Biochemist: Which surface of the target does the binder cover?

Structural biologist: A patch made mostly of loops, with acidic residues beside small and hydrophobic ones, on a ricin-type beta-trefoil lectin domain protein from Micromonospora. The structures and all effects on binding that I describe come from computer prediction, not from laboratory measurement.

Biochemist: Here is the target: MTGRASGRCLDVANPDSPDPVRLRIWDCGASRTRNQSWTFAPDGSIRLLDRCMDVLAASSDDGAAIQLTTCNTTPAQRFTFNADQQLVNASSGKCLDVVATGTSNGALVEQSTCDTSVPSQRWSRS

And here is the starting design, a 69-residue minibinder: SLLSKAKNAHKLYLEFLRKVAAGDYKADDEEGKQYRAAYEYYKKQLEGEPGYEKLAKYDKELAEAIAKQ

Structure prediction before any mutation:
């Protein structure tokens, strides 16, 4: 999964760290399969290995952290692509975004009010 | 909102500083630099906006947490 503004992949620095692990963007790499190989499950969850993408504390706030944690089947772990290439959280109605509209390696991933004029809210599944 | 983003950035940076104090992370960890940068970015964007006065408390809490390293 690639951010269209940065050309960088959705990434976790250490997939073996205990819950929760903050999501970031990082250069895409074949050697980073365990860090960057997201599975889009039929239930709307987005998974890396055995864990789920999640909004911290099921927050509805702009700036709430997007993290990897134990799957719990709640709407805070359900995400849907819309027609504008934005990934929308079912619980908050907000979009996956990059903090400070960043493009650099290590920039953190947050949720933010959906805005099609913000290029850091656009993602590609490949 | 910018205030909501600053509030969440502060909370996350403070939580990181607590993990450093617990020995789970190093103070100069790259992730920690990102938490600090996020808070400073949203704080700067709030200059002259409603709610900027609330950042003084956040700054004090961060300074106290840093001093305990």
């Amino acid at each position: 999964m690639t951010g269209r503004a940065s050309g960088r992949c959705l990434d976790v620095a250490n997939p073996d760290s205990p819950d929760p692990v903050r999501l970031r963007i990082w250069d895409c790499g074949a050697s980073r399969t365990r860090n960057q190989s997201w599975t889009f499950a039929p239930d709307g969850s987005i998974r890396l290995l055995d864990r789920c993408m999640d909004v911290l504390a099921a927050s509805s706030d702009d700036g709430a952290a997007i993290q990897l944690t134990t799957c719990n089947t709640t709407p805070a772990q359900r995400f849907t692509f819309n027609a504008d290439q934005q990934l929308v959280n079912a619980s908050s109605g907000k979009c996956l975004d990059v903090v400070a509209t960043g493009t650099s390696n290590g920039a953190l991933v947050e949720q933010s009010t959906c805005d099609t004029s913000v290029p850091s809210q656009r993602w590609s599944r490949s | 909102s910018l205030l909501s983003k600053a509030k969440n950035a502060h909370k996350l940076y403070l939580e990181f500083l607590r993990k450093v104090a617990a020995g789970d992370y190093k103070a100069d960890d790259e992730e920690g630099k990102q938490y600090r940068a996020a808070y400073e970015y949203y704080k700067k964007q709030l200059e002259g906006e409603p709610g900027y006065e609330k950042l003084a408390k956040y700054d004090k809490e961060l300074a106290e947490a840093i001093a305990k390293q």

How do they meet?

Structural biologist: The binder's first helix runs along the target loop from D61 to A65, and its K5 reaches the target's E110 and S112. The second helix rests on the target's V99, A100, G106 and L108. The starting sequence is our initial working design, and each round mutates the best design so far.

Biochemist: The first round pairs N8Q with Y42G. What happens?

Structural biologist: The variant is expected to be a far weaker binder and is not adopted. In helix 1, N8 hydrogen-bonds to the target's D61 and the D62 backbone and touches G63. In helix 2, Y42 lies against the target's V99 and hydrogen-bonds to E110 and the A100 backbone. Glutamine lengthens one side chain while glycine removes the other, and no reliable binding position emerges. Either mutation could be responsible.

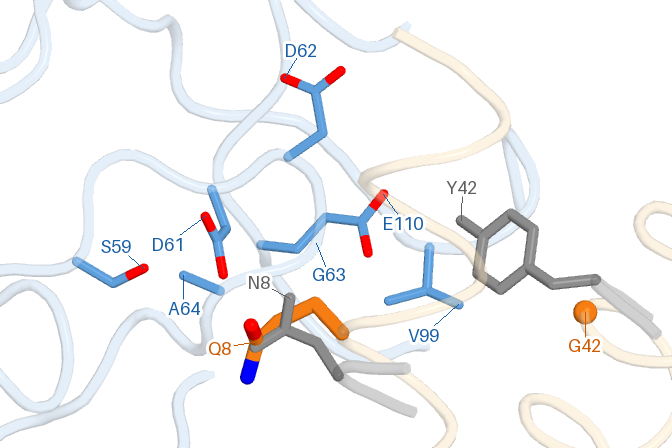
N8Q and Y42G overlaid on the earlier pose, with old side chains gray, new ones orange and target residues, including D62, V99 and E110, blue. The close-ups each come from a single predicted structure, whose polar contacts are dashed; the description keeps to bonds found in a majority of the models.

Biochemist: What about L12Y, in helix 1?

Structural biologist: Predicted affinity increases greatly, and this becomes the working design. Leucine touches only the target's A65. Tyrosine spreads across L56, A64 and A65 and hydrogen-bonds to the A65 backbone. The ring probably suits this patch because small alanines leave room for it to cover nonpolar surface, while its hydroxyl can reach exposed backbone.

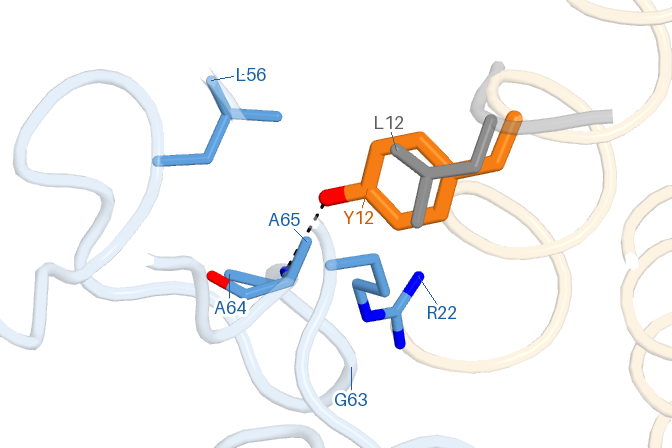
L12Y beside the target's L56, A64 and A65.

Biochemist: And N8W with A38W?

Structural biologist: The predicted effect is strongly negative, so both are dropped. N8 fits against the target's D62 and G63, and A38, in helix 2, only grazes V99. With tryptophans there, the binder has no dependable placement. Crowding is plausible, though I cannot say at which site.

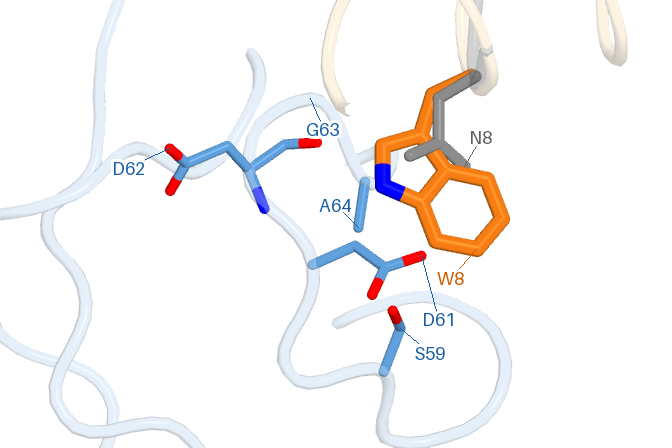
N8W overlaid on the earlier pose, near the target's D61, D62 and G63.

Biochemist: What does D24E do?

Structural biologist: Predicted affinity is essentially unchanged, and the working design keeps D24. Neither acid makes a lasting target contact from this binder loop, so a longer side chain with the same charge presumably matters little.

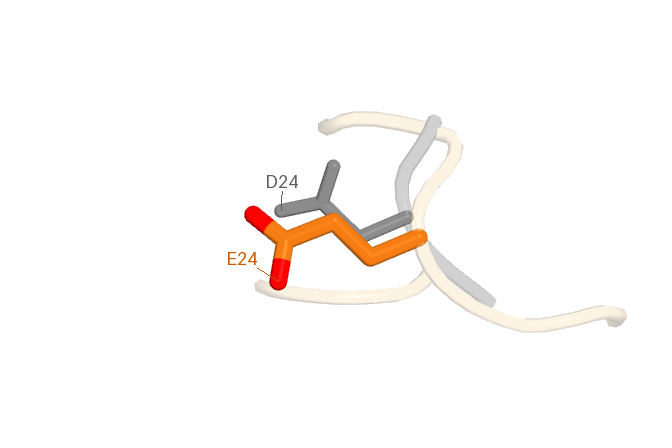
D24E, with no target residue near enough to show.

Biochemist: How about S1N, at the binder's N-terminus?

Structural biologist: The predicted effect is neutral, and S1 stays. Both serine and asparagine hydrogen-bond to the target's D62 through their own backbone, which likely explains why the swap is tolerated.

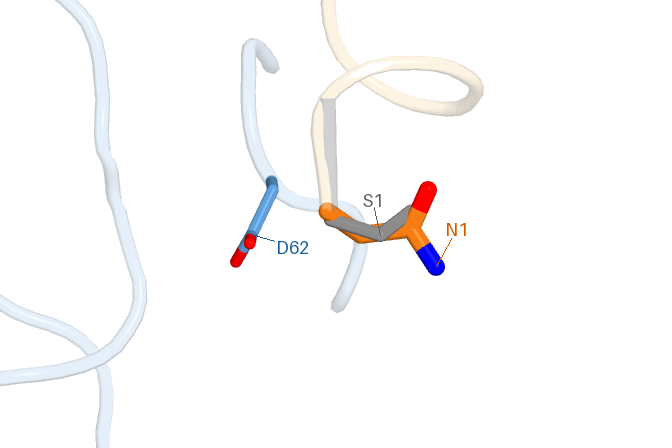
S1N next to the target's D62.

Biochemist: Suppose S1D is combined with N8Q.

Structural biologist: That variant is predicted to bind much more weakly and is set aside. D1 keeps the backbone hydrogen bond to the target's D62. Q8 still touches G63 but loses asparagine's hydrogen bond to the D62 backbone, and the binder's K7 loses its salt bridge with the target's D61. Glutamine may be too long, or the added negative charge may repel the acidic loop. This round cannot separate the two.

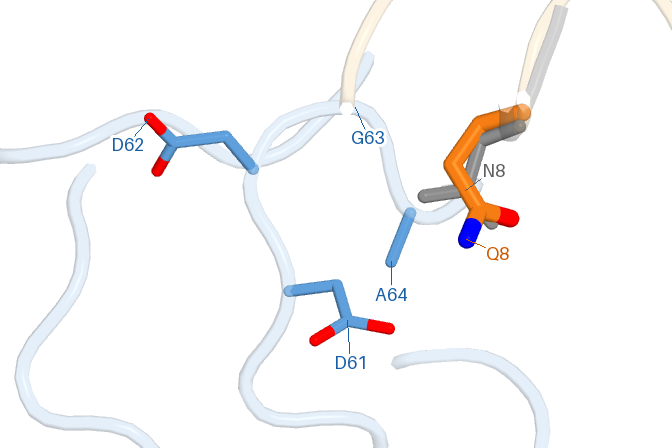
N8Q by the target's D61, D62, G63 and A64.

Biochemist: What comes of S4T, in helix 1?

Structural biologist: Predicted affinity decreases, so serine remains. S4 nestles against the target's D62 and hydrogen-bonds to its backbone. Threonine touches D61 instead, and although the binder's N8 gains a hydrogen bond to D61, that apparently does not compensate. Threonine still has a hydroxyl, so its extra methyl group may spoil the geometry.

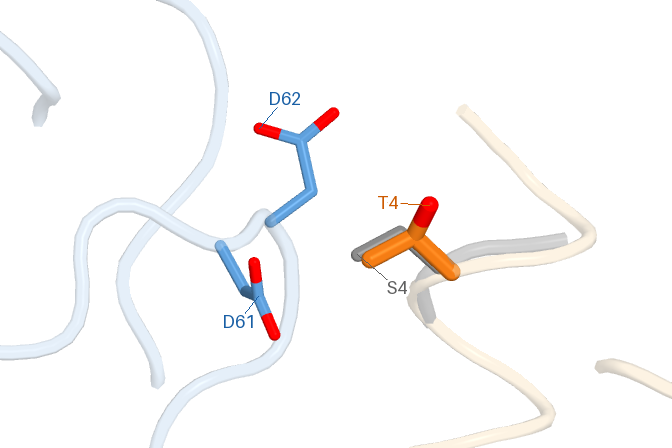
S4T alongside the target's D61 and D62.

Biochemist: And S1H together with N8T?

Structural biologist: Predicted affinity decreases sharply, and neither is retained. S1 and N8 both hydrogen-bond with the target's D62, whereas the variant has no convincing binding arrangement. Threonine is branched and may not reach where asparagine's amide does, but the bulkier histidine could also contribute.

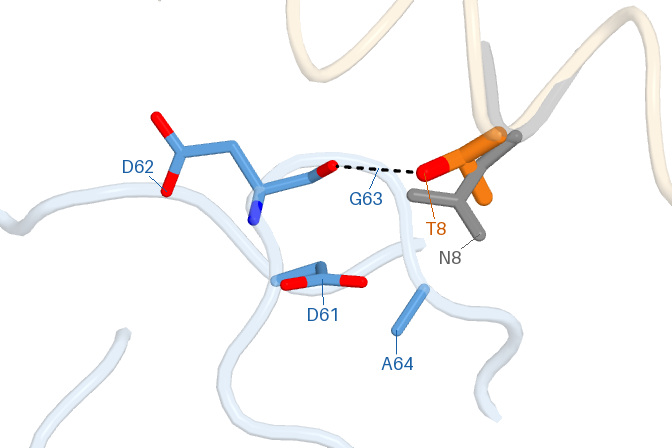
N8T near the target's D61, D62 and G63.

Biochemist: Over in helix 2, what does Q34L give?

Structural biologist: It is expected to be a weaker binder, so we keep glutamine. Q34 lies across the target's G106 and L108, while leucine touches only L108. The binder's Y35 gains a hydrogen bond to the target's R22, and Y42 shifts its packing from V99 to A100. I infer that glutamine's longer reach suits this loop better than added hydrophobicity does.

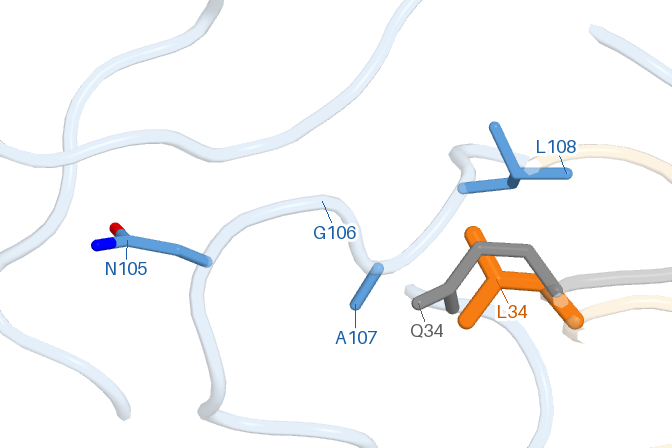
Q34L with the target's N105, G106, A107 and L108.

Biochemist: How does K7P fare?

Structural biologist: The predicted effect is large and negative, and the mutation is discarded. K7 forms a salt bridge with the target's D61. Proline makes no persistent contact, and the binder sits differently on the target. Besides removing the charge, proline lacks the backbone NH that a helix needs, so it may distort helix 1.

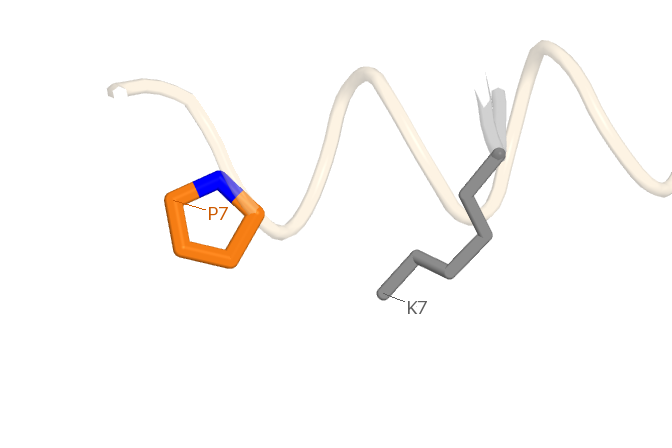
K7P with the old binder overlaid on the new pose and no target residue near enough to show.

Biochemist: What if Y12L comes with A38I?

Structural biologist: The pair is predicted to bind far more weakly, so the working design stands. No trustworthy complex emerges, and leucine gives up the ring that covers the target's L56, A64 and A65. Yet the starting design docks with L12, and this variant differs from it only by A38I. That suggests isoleucine also interferes, perhaps by crowding the target's V99, which fits the earlier variant carrying A38W.

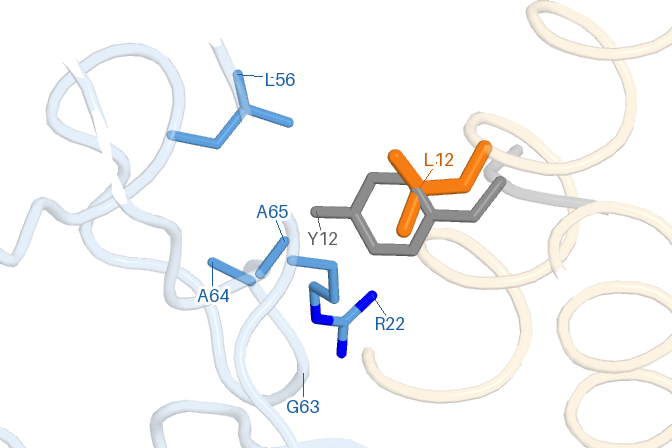
Y12L beside the target's L56, A64 and A65.

Biochemist: What is the result of S4I?

Structural biologist: Predicted affinity decreases, and S4 is kept. Like threonine, isoleucine touches the target's D61 and loses serine's contacts with D62, while the binder's N8 gains a hydrogen bond to D61. Both replacements branch close to the backbone, so this position seems to need a small, unbranched hydrogen-bond donor.

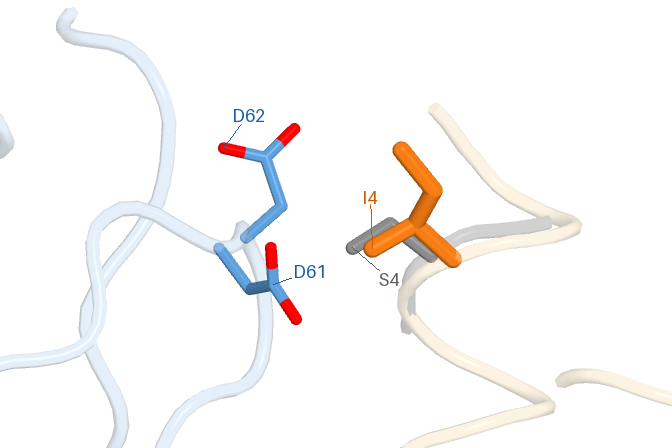
S4I alongside the target's D61 and D62.

Biochemist: And K5P?

Structural biologist: It is expected to be a much weaker binder and goes no further. K5 lies along the target's D62, forms a salt bridge with E110 and hydrogen-bonds to S112. With proline, the prediction settles on no clear placement. Losing a long, positive side chain and straining the helix could both matter.

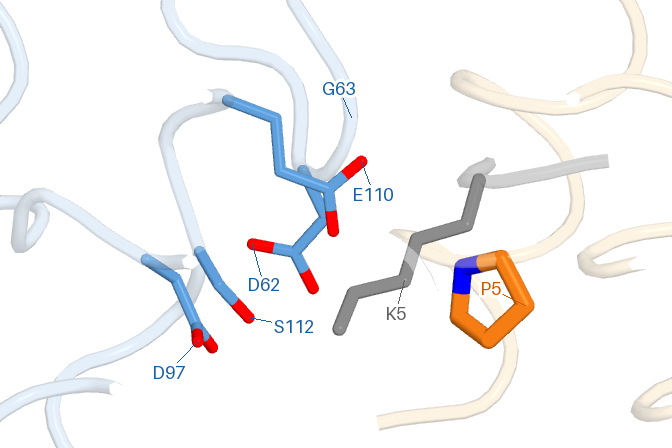
K5P overlaid on the earlier pose, near the target's D62, E110 and S112.

Biochemist: What happens with E49K and K68A?

Structural biologist: This variant is predicted to bind more tightly and becomes the working design, with Y12 carried along. Position 49 is in a binder loop and position 68 in helix 3, and neither has a stable target contact before or after. Elsewhere, the binder's E31 now touches the target's R22, Y35 hydrogen-bonds to R22, and Y42 gains packing against A100. The effect looks indirect. The contacts do not show how it arises or which mutation causes it.

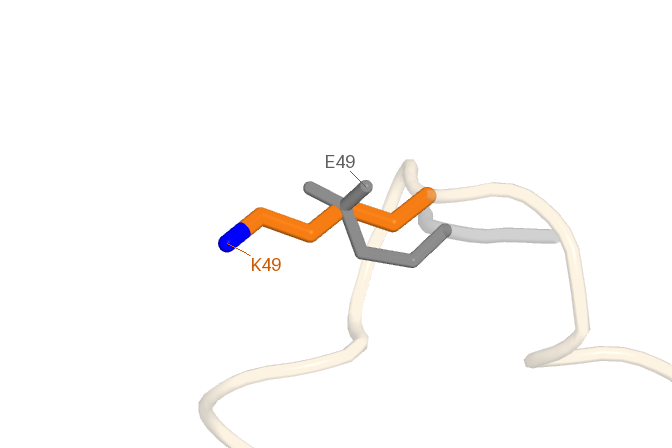
E49K, with no target residue near enough to show.

Biochemist: How about A37K, in helix 2?

Structural biologist: The predicted effect is negative, so A37 stays. Neither alanine nor lysine engages the target consistently, but the binder's E31 and Y35 lose the target's R22, and S4 no longer packs against D62. A small shift of the helices is possible, though no direct contact explains it.

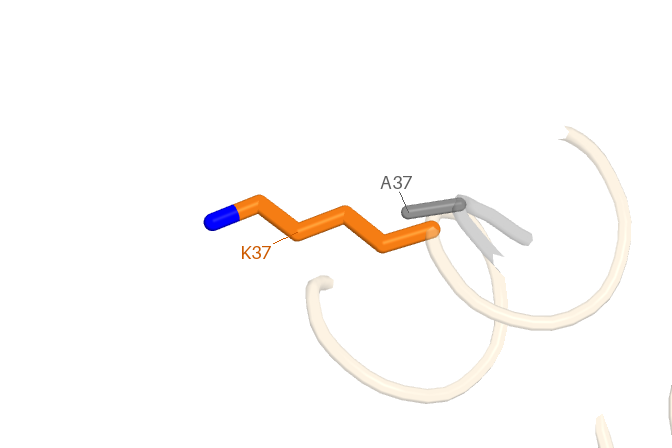
A37K, with no target residue near enough to show.

Biochemist: And E15D with K54L?

Structural biologist: Predicted affinity decreases, and both are left out. E15, in helix 1, just brushes the target's R22, and the shorter aspartate loses that touch. Position 54, in helix 3, has no regular target contact either way. The binder's E31 and Y35 also lose R22, and K7 loses its salt bridge to the target's D61. Glutamate's reach toward the arginine may help, but K54L could equally be the cause.

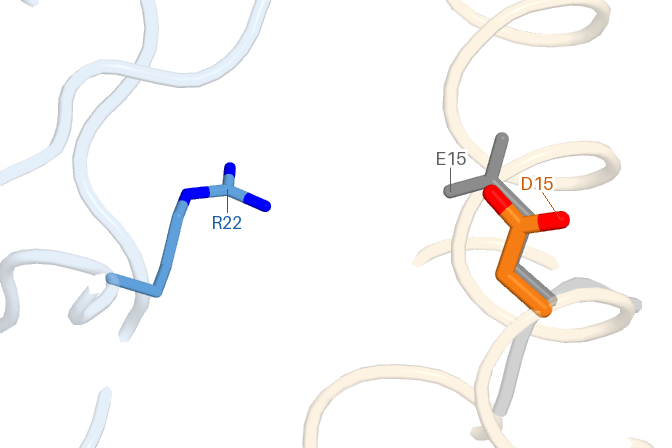
E15D near the target's R22.

Biochemist: What do Y35F and Y41F do?

Structural biologist: The variant is expected to be a weaker binder and is not taken forward. Both helix 2 rings keep their target partners, L108 for position 35 and A100 for position 41. Without a hydroxyl, however, F35 cannot hydrogen-bond to the target's R22. The binder's E31, S4 and Y42 also lose packing against R22, D62 and A100, respectively. The Y35 hydroxyl is a plausible explanation, although the two mutations are never tried separately.

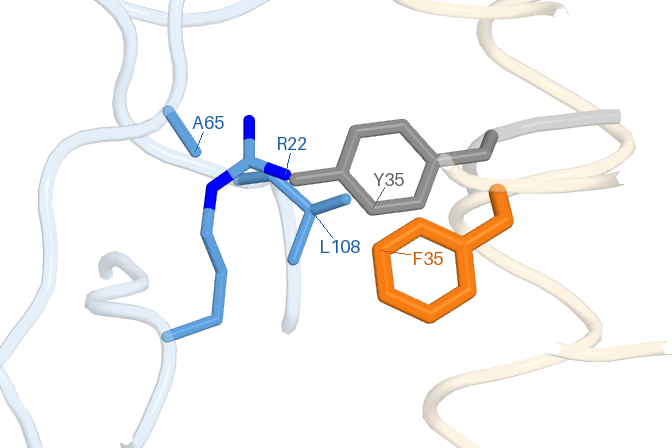
Y35F with the target's R22, A65 and L108.

Biochemist: Which design is best overall?

Structural biologist: The one carrying L12Y, E49K and K68A. It is predicted to bind far more tightly than the starting design, and its interface is modelled with confidence.

Its sequence is: SLLSKAKNAHKYYLEFLRKVAAGDYKADDEEGKQYRAAYEYYKKQLEGKPGYEKLAKYDKELAEAIAAQ

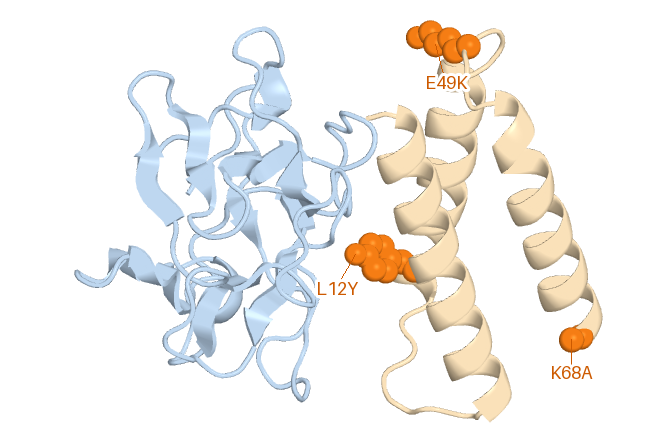
The final complex, with the target pale blue, the binder pale orange and side chains that differ from the start as orange spheres.

Biochemist: So what does this target want from a binder?

Structural biologist: In helix 1, the predictions most clearly favor tyrosine at position 12, covering the target's L56, A64 and A65. They also favor a small serine at 4 and, on evidence from paired mutations, asparagine at 8, both bonding to the target's D62 backbone. Lysines at 5 and 7 complement the target's E110 and D61.

In helix 2, they favor glutamine at 34 across the target's G106 and L108. The modelled interface also uses tyrosines at 35, 41 and 42, whose rings cover the target's L108 and A100, with the hydroxyls of Y35 and Y42 reaching R22 and E110. Away from the interface, K49 and A68 are favored as a pair.

The predictions argue against proline at 5 or 7, branched side chains at 4, leucine at 34, lysine at 37 and probably anything bulky at 38.